# Designing a minibinder for the C-terminal domain of Agrococcus CinA type S

Target sequence: MTKQAKQIVRDARRRGVTIAVAESITGGKIASTLVGIPGASAVLRLGIVAYATEMKRRVLGVDGRLLDKHGAVHPKVAKQMALGVRKLGAIGKDAVTIGIATTGVAGPDPQDGAEVGLTFIAVSVGDETEVHEYRFEGGRNEIRYEATQVALALVEEVLRQFKA

Starting binder: MEIDVDLAELDDDRLREIARLILANRSEVQIRARFPDGSEVRFRVIAANATSDALFRTLRVYLRAVGNRADDGAPPGNYQATLRVRRED

Modelled complex:
């Protein structure tokens, strides 16, 4: 992750891109990994760990009806988390370029009808929000590690769209 | 079906070819990716009305992610994943 995070911070700085992160399953690992890179203060605007389902509603503005119907591990929840953290990270008229969100089941028990390892990773850029669905195998911490890896890779992929 | 990938020789053209192969088979495909350090990752791709571009992008993201694990002192273990790629909605 360190090599990947260095590349993200370097590219985002060069391209004038800012990032906000909304984490559930990853528990702060995405934000922490980015913070570990010198120069991250110019790139990372906001990291939120909205671990309890209700905090997704209260803090990130995820639709309460959606949460009531589907629970926290759902592609639309991930989308709204990514959009929500982008909005929260704005400073006046200076919007956040990229929002990234993770929600899933680390285990050992299933959650809200979702199997262990089911993970949605959403990225919001401009008018688009993508959601990627994974089922990661392994123990709780392996699943959280894999989700973090993929989230960082997704940010790196989205950064390719911006000119230096 | 199982597709072997050598990450030392991987480029976007190869990834687009793999995406086309997955669509042509209309089934669950297992990919075995070999890294320059001799390590290997296996993962499944399930294409459900996916576009070639969505598969290409999903493959590139995932393979980049797992290609970096050796640099991070990752937890030991044999990680497997299933990537479910759908038509964009």
């Amino acid at each position: 992750m360190t090599k990947q995070a260095k590349q993200i911070v370097r590219d985002a700085r060069r391209r004038g891109v800012t990032i906000a992160v909304a984490e559930s399953i990853t528990g702060g690992k995405i934000a922490s990994t980015l913070v570990g890179i010198p120069g991250a203060s110019a790139v990372l605007r906001l990291g939120i760990v909205a671990y309890a389902t209700e905090m997704k509603r209260r803090v990130l503005g995820v639709d309460g009806r959606l949460l009531d119907k589907h629970g926290a591990v759902h592609p639309k929840v991930a989308k709204q988390m990514a959009l929500g953290v982008r909005k929260l990270g704005a400073i006046g008229k200076d919007a956040v370029t990229i929002g990234i969100a993770t929600t899933g089941v680390a285990g050992p028990d299933p959650q809200d009808g979702a199997e262990v390892g089911l993970t949605f990773i959403a990225v919001s850029v401009g008018d688009e929000t993508e959601v990627h669905e994974y089922r990661f195998e392994g123990g709780r911490n392996e699943i959280r590690y894999e989700a973090t890896q993929v989230a960082l890779a997704l940010v790196e992929e989205v950064l390719r769209q911006f000119k230096a | 079906m199982e597709i072997d990938v050598d990450l030392a020789e991987l480029d976007d053209d190869r990834l687009r070819e793999i995406a086309r192969l997955i669509l042509a088979n209309r089934s669950e495909v297992q990919i075995r990716a070999r890294f320059p350090d001799g390590s290997e990752v296996r993962f499944r791709v399930i294409a459900a009305n996916a576009t070639s571009d969505a598969l290409f992008r999903t493959l590139r993201v995932y393979l980049r992610a797992v290609g970096n694990r050796a640099d991070d002192g990752a937890p030991p273990g044999n990680y497997q994943a299933t990537l479910r790629v759908r038509r964009e909605d």

All structures and effects on binding here are a model's informed guesses, not measurements.

## The second helix and its surroundings

With the starting binder as the reference, what follows from changing its Arg57 to Leu, Asn68 to Phe and Arg69 to Lys? Predicted binding is weaker. In the binder's second helix, Leu57 gives up a salt bridge to target Glu130 and rests against target Glu157. Phe68 extends its reach from target Gln4 to Lys3 and Glu156, and Lys69 pairs with target Glu146. Placing greasy side chains among charged ones may outweigh that new pairing.

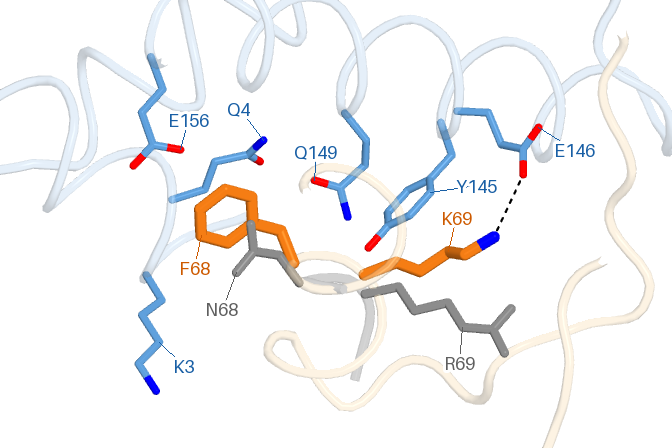
Asn68 to Phe and Arg69 to Lys near target Lys3, Gln4, Glu146 and Glu156, with old side chains gray, new ones orange and target residues blue. In every panel, a dashed line is a polar contact in that particular model; the text follows the consensus of the predictions, so the two can differ.

How does the binder take Ala65 to Val with Arg84 to Leu? The pair is predicted to be severely damaging, and the mutant cannot be placed reliably. Ala65 nestled against target Gln149 and Val150, where a branched side chain may not fit. Arg84, in the fourth strand, lay against target Glu133, an acidic neighbour less suited to leucine. Either edit could be responsible.

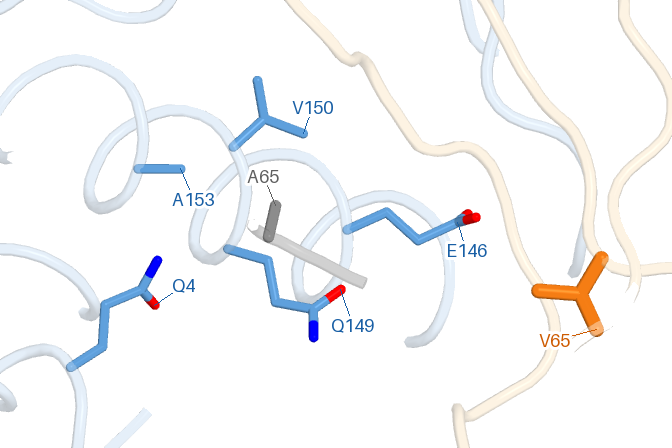
Ala65 to Val, overlaid on the reference pose, near target Gln149, Val150 and Ala153.

What about Arg44 to Glu and Ala74 to Asp? This mutant is expected to be a weaker binder. Reversing the charge at position 44, in the third strand, removes a salt bridge to target Glu137. In the loop after the second helix, Asp74 only grazes target Tyr145, which alanine sat against. Added negative charge probably suits this acidic surface poorly.

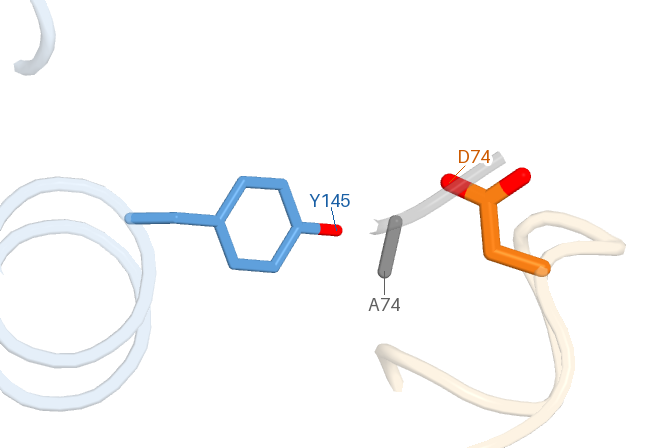
Ala74 to Asp beside target Tyr145, with the old binder overlaid on the new pose.

Suppose Arg64 to Gln, Val66 to Pro and Arg84 to Trp come together? They are predicted to impair binding greatly, leaving no dependable model of the complex. Glutamine cannot reproduce Arg64's salt bridge to target Glu157, and tryptophan replaces the positive charge beside target Glu133 with bulk. Val66 hardly met the target, but proline lacks the backbone hydrogen a helix needs and may distort it.

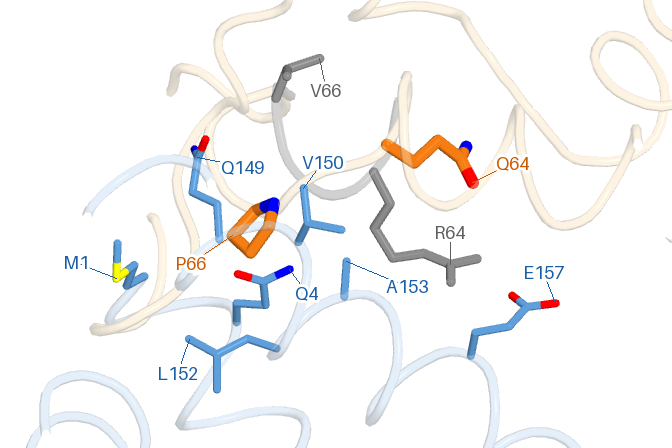
Arg64 to Gln and Val66 to Pro, overlaid on the reference pose, near target Gln149, Ala153 and Glu157.

## The polar rim and the binder's tail

What is the effect of Asn68 to Met, Gln80 to Tyr and Asp89 to Asn? They are predicted to be tolerated, with no clear gain, so the reference stands. Met68 still meets target Gln4 and adds Lys3, while the terminal Asn89 merely brushes the target. Tyr80 keeps the hydrogen bond to target Glu137, which joins backbone to backbone and needs no particular side-chain group.

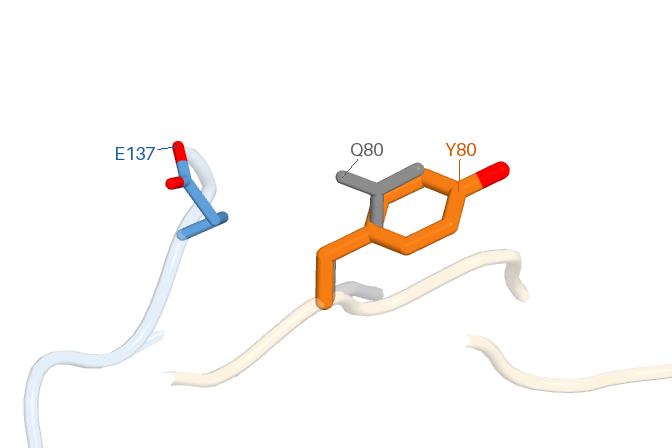
Gln80 to Tyr beside target Glu137.

How do Asn68 to Gln and Glu88 to Ile fare? Predicted binding is much weaker. Gln68 touches target Gln4 as asparagine did. In the tail, Ile88 settles against target Pro75 and Val131, where glutamate had no lasting partner. These contacts do not explain so large a drop.

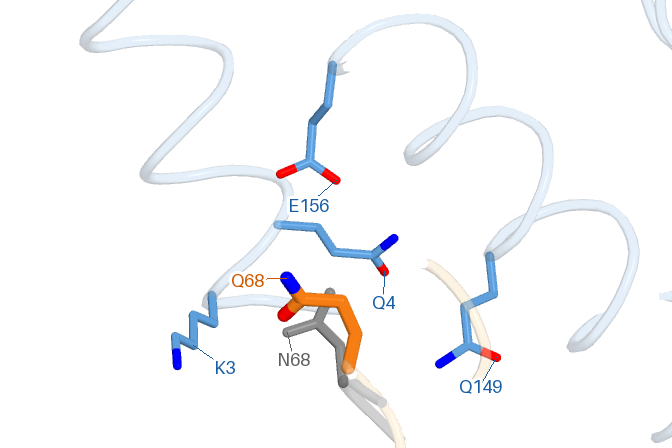
Asn68 to Gln near target Lys3, Gln4 and Glu156.

What happens with Arg57 to Lys, Arg60 to Met and Gln80 to Asn? The combination is predicted to be damaging. Lys57 preserves the salt bridge to target Glu130, and Asn80 the backbone bond to target Glu137. Met60 still touches target Glu157 but cannot pair with its charge. That loss is the likeliest cause, even though it also removes a positive charge from beside target Arg160.

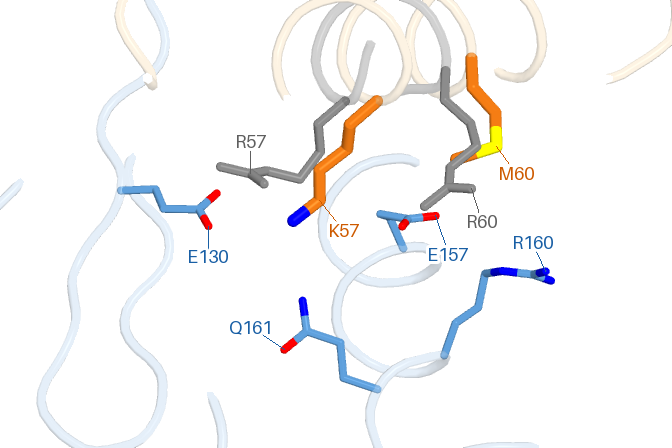
Arg57 to Lys and Arg60 to Met near target Glu130, Glu157 and Arg160.

And Arg60 to Asp, Arg64 to His and Asp72 to Leu? This is expected to be a far weaker binder, with no trustworthy placement on the target. Both helix arginines paired with target Glu157; aspartate would repel it, and histidine is short and mostly neutral. Leucine also lacks the carboxylate with which Asp72 bonded to the backbone of target Met1 and Thr2.

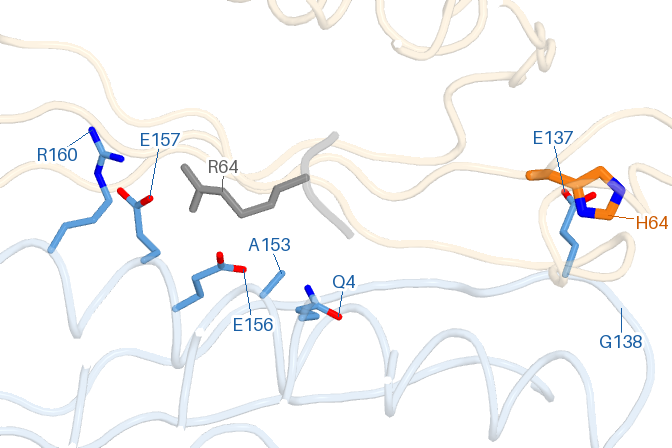
Arg64 to His, overlaid on the reference pose, near target Glu156, Glu157 and Arg160.

## Around target Tyr145 and His132

What comes of Val41 to Ser, Arg69 to Met and Gln80 to Arg? Predicted binding is stronger, and this mutant becomes the reference. Arg69 only skimmed target Tyr145 and Gln149, whereas Met69 lies against both and Glu146, plausibly because its flexible, nonpolar chain suits the aromatic ring. Arg80 keeps the backbone bond to target Glu137, and Ser41 is away from the interface.

Nearby, binder Asn68 gains a hydrogen bond to target Glu156, and Asp72 trades its bond to target Thr2 for one to Tyr145. Binder Ala65 loses its backbone bond to target Gln149. No single edit can be credited.

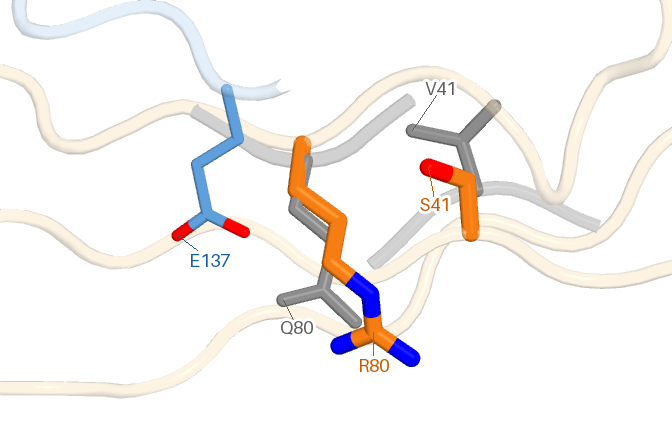
Gln80 to Arg and Val41 to Ser, shown with target Glu137.

What do Phe35 to Leu and Thr58 to Val do? They are predicted to improve binding, and both are carried into a new reference. Valine has threonine's shape with a methyl in place of the hydroxyl. It rests on target His132, which threonine scarcely reached, and binder Val61 now joins it. A better nonpolar fit is the likely reason, though Leu35, off the interface in the second strand, could contribute through the fold.

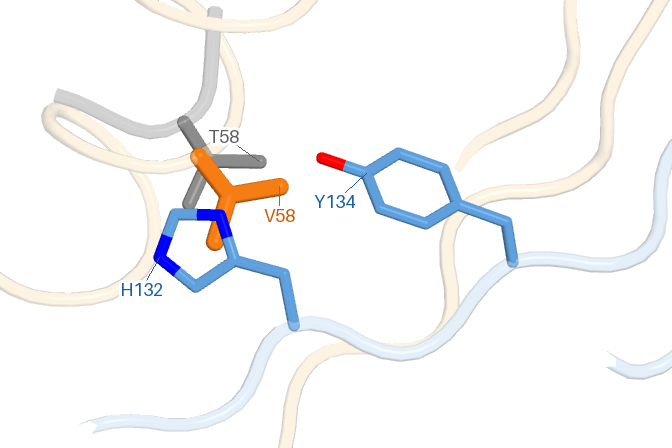
Thr58 to Val near target His132 and Tyr134.

Where do Leu23 to Ala, Ala54 to Leu and Ala74 to Val lead? Predicted binding is essentially unchanged, and the reference stays. Ala23, in the first helix, is out of the target's reach. Leu54 newly touches target Glu130, a charged partner that probably offers leucine little. Val74 keeps alanine's contact with target Tyr145, suggesting that either small nonpolar residue serves.

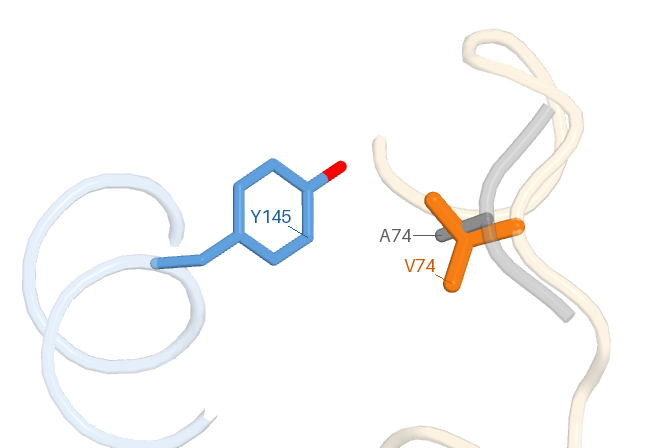
Ala74 to Val beside target Tyr145.

## Along the length of the second helix

How do Asn68 to Gln and Glu88 to Ile behave in the current reference? They are again predicted to be damaging, though less severely. Gln68 hydrogen-bonds to target Gln4 and Glu156, but binder Val61 loses target His132 and Arg64 slips off target Ala153 and Glu156. Ile88 also forfeits the salt bridge that Glu88 now makes with target Lys79. Either a shifted helix or the lost pairing could matter.

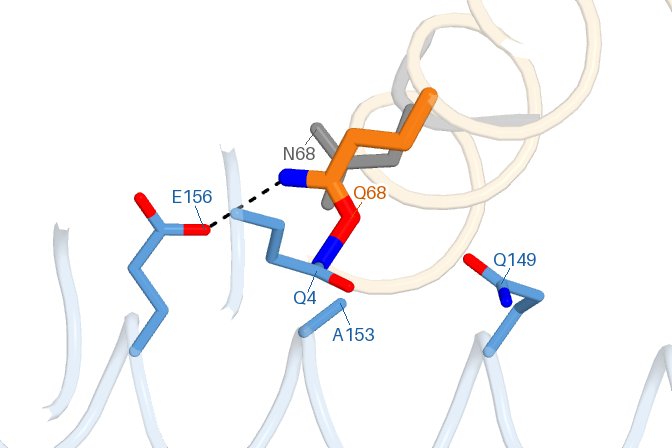
Asn68 to Gln near target Gln4, Ala153 and Glu156.

What if Arg64 to Asp is combined with Asn68 to Arg? The mutant is expected to be a weaker binder. Arg68 gains a salt bridge to target Glu156 and a hydrogen bond to Gln7. Asp64, however, loses target Ala153 and the bridge to Glu157, and puts negative charge beside Glu156. Moving the arginine one turn along the helix apparently does not compensate.

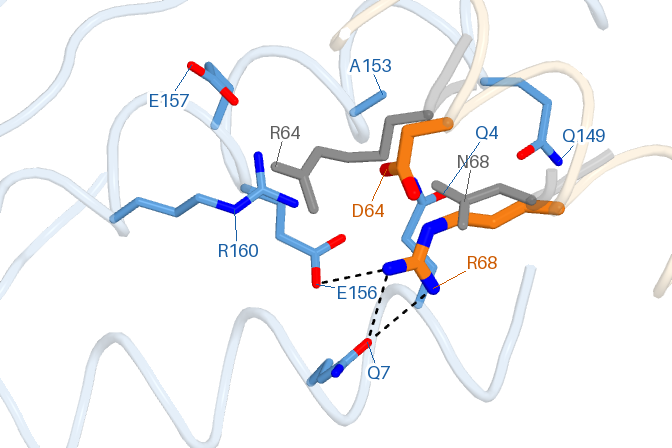
Arg64 to Asp and Asn68 to Arg near target Gln7, Glu156 and Glu157.

What changes with Val5 to Ile and Ala54 to Leu? The pair is predicted to be tolerated, without displacing the reference. Ile5, in the first strand, stays clear of the target, and Leu54 again reaches target Glu130. Leu54 has now appeared in different company with the same result, so that contact seems to add little.

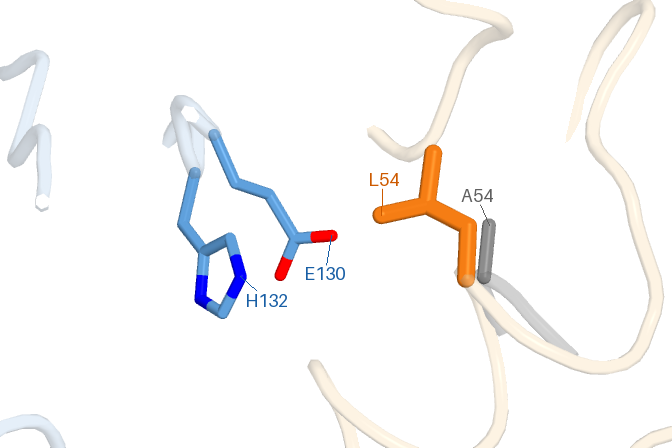
Ala54 to Leu near target Glu130 and His132.

What should one expect from Ala47 to Pro and Met69 to Arg? Predicted binding is weaker. Arg69 forms a salt bridge to target Glu146 and still touches Tyr145, but loses methionine's fit against Gln149; binder Glu88 also parts from target Lys79. This is consistent with a preference for methionine, although Pro47, which has no target contact, may disturb the third strand.

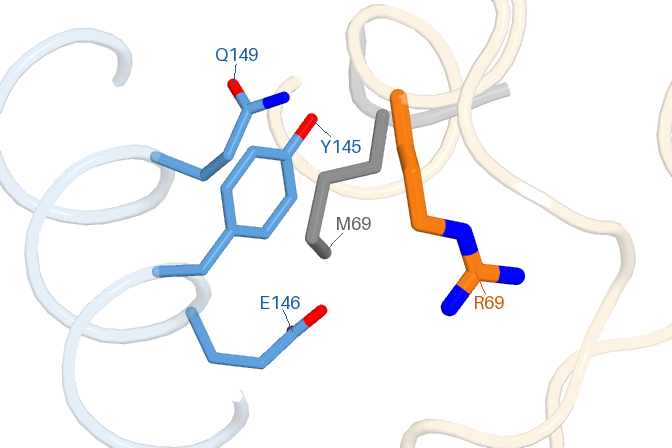
Met69 to Arg near target Tyr145, Glu146 and Gln149.

## The fourth strand and the loop before it

How does Arg60 to His work out with Leu83 to Gln? Together they are predicted to impair binding. His60 hydrogen-bonds to target Glu157 and Arg160 but gives up the salt bridge. Gln83 still lies against target Tyr134, now presenting a polar amide to a ring that probably prefers leucine. The link between binder Glu88 and target Lys79 also disappears.

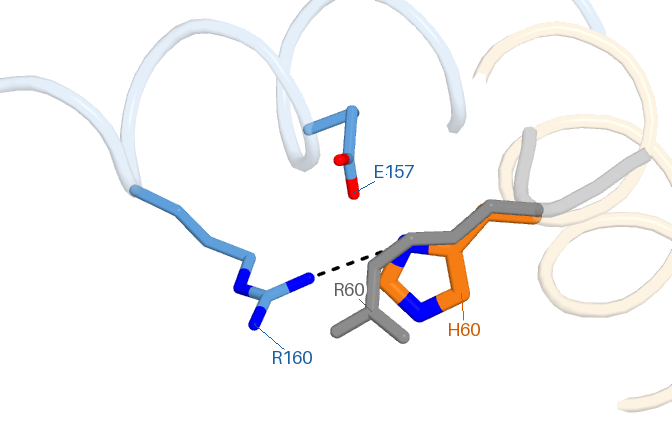
Arg60 to His near target Glu157 and Arg160.

What results from Glu2 to Lys, Tyr79 to Asp and Arg80 to Gly? Predicted binding is about the same, so the reference is kept. Lys2 is off the interface. Asp79 touches target Glu137 instead of Glu146, and Gly80 loses its backbone bonds to both, while binder Asp72 gains a hydrogen bond to target Gln149. The loop's contacts appear dispensable, at least in this combination.

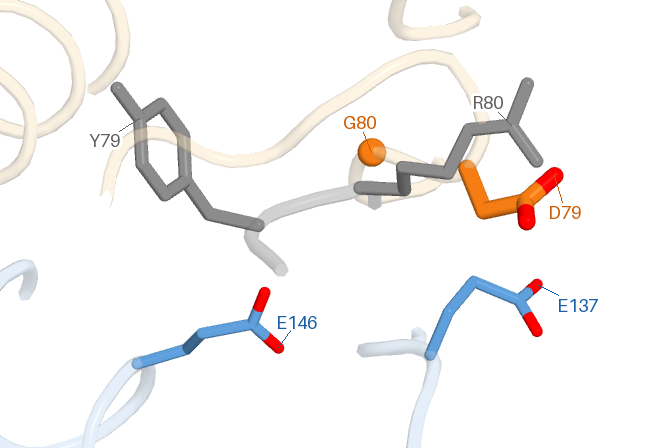
Arg80 to Gly and Tyr79 to Asp near target Glu137 and Glu146.

What about Asn78 to Gln with Ala81 to Gln? These edits are predicted to be damaging. Gln78 loses faint contacts with target Glu142 and Glu146. Gln81 stays against target Phe136 and hydrogen-bonds to Glu146, but binder Arg80 lets go of target Glu137 and Glu146. Since the previous mutant tolerated a similar loss, the trouble may instead be a larger, polar residue beside the phenyl ring.

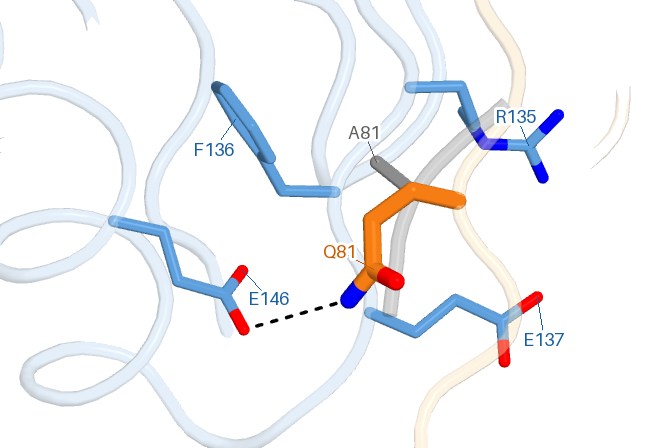
Ala81 to Gln near target Phe136, Glu137 and Glu146.

## The interface as a whole

The best design carries Phe35 to Leu, Val41 to Ser, Thr58 to Val, Arg69 to Met and Gln80 to Arg. Its predicted binding is much stronger than the starting binder's, and its interface is modelled with confidence.

Final binder: MEIDVDLAELDDDRLREIARLILANRSEVQIRARLPDGSESRFRVIAANATSDALFRVLRVYLRAVGNMADDGAPPGNYRATLRVRRED

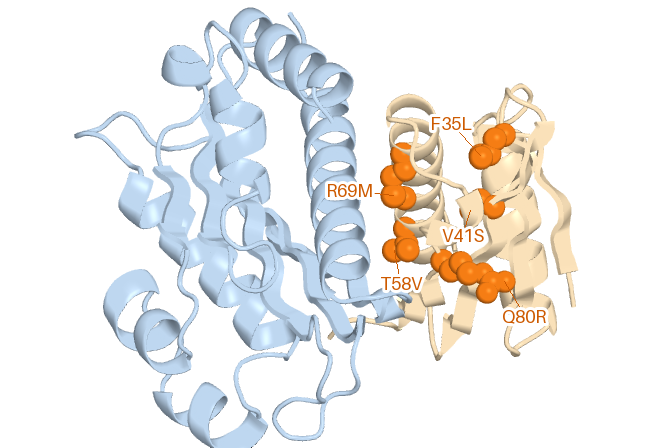
The final complex, with the target pale blue, the binder pale orange and side chains that differ from the start as orange spheres.

The predictions favor a helix with a nonpolar centre. Binder Val58 and Val61 cover target His132, the untested Tyr62 meets target Tyr134 and Val150, a small Ala65 fits against target Val150, and Met69 and Ala74 flank target Tyr145. Alongside, the fourth strand pairs backbone to backbone with target Glu133 and Arg135, setting Ala81 and Leu83 against target Phe136 and Tyr134.

Around this centre, they favor positive charge facing the target's acids: binder Arg57, Arg60 and Arg64 toward Glu130 and Glu157, and Arg84 toward Glu133. Binder Asn68, Asp72 and Glu88 supply polar links at the edges, while positions 54, 79 and 80 seem permissive.

Because the edits came in groups, the cautions are inferences. The predictions argue against acidic or neutral replacements at binder positions 60 and 64, extra bulk at 65, polar residues at 74, 81 and 83, and proline within the helix.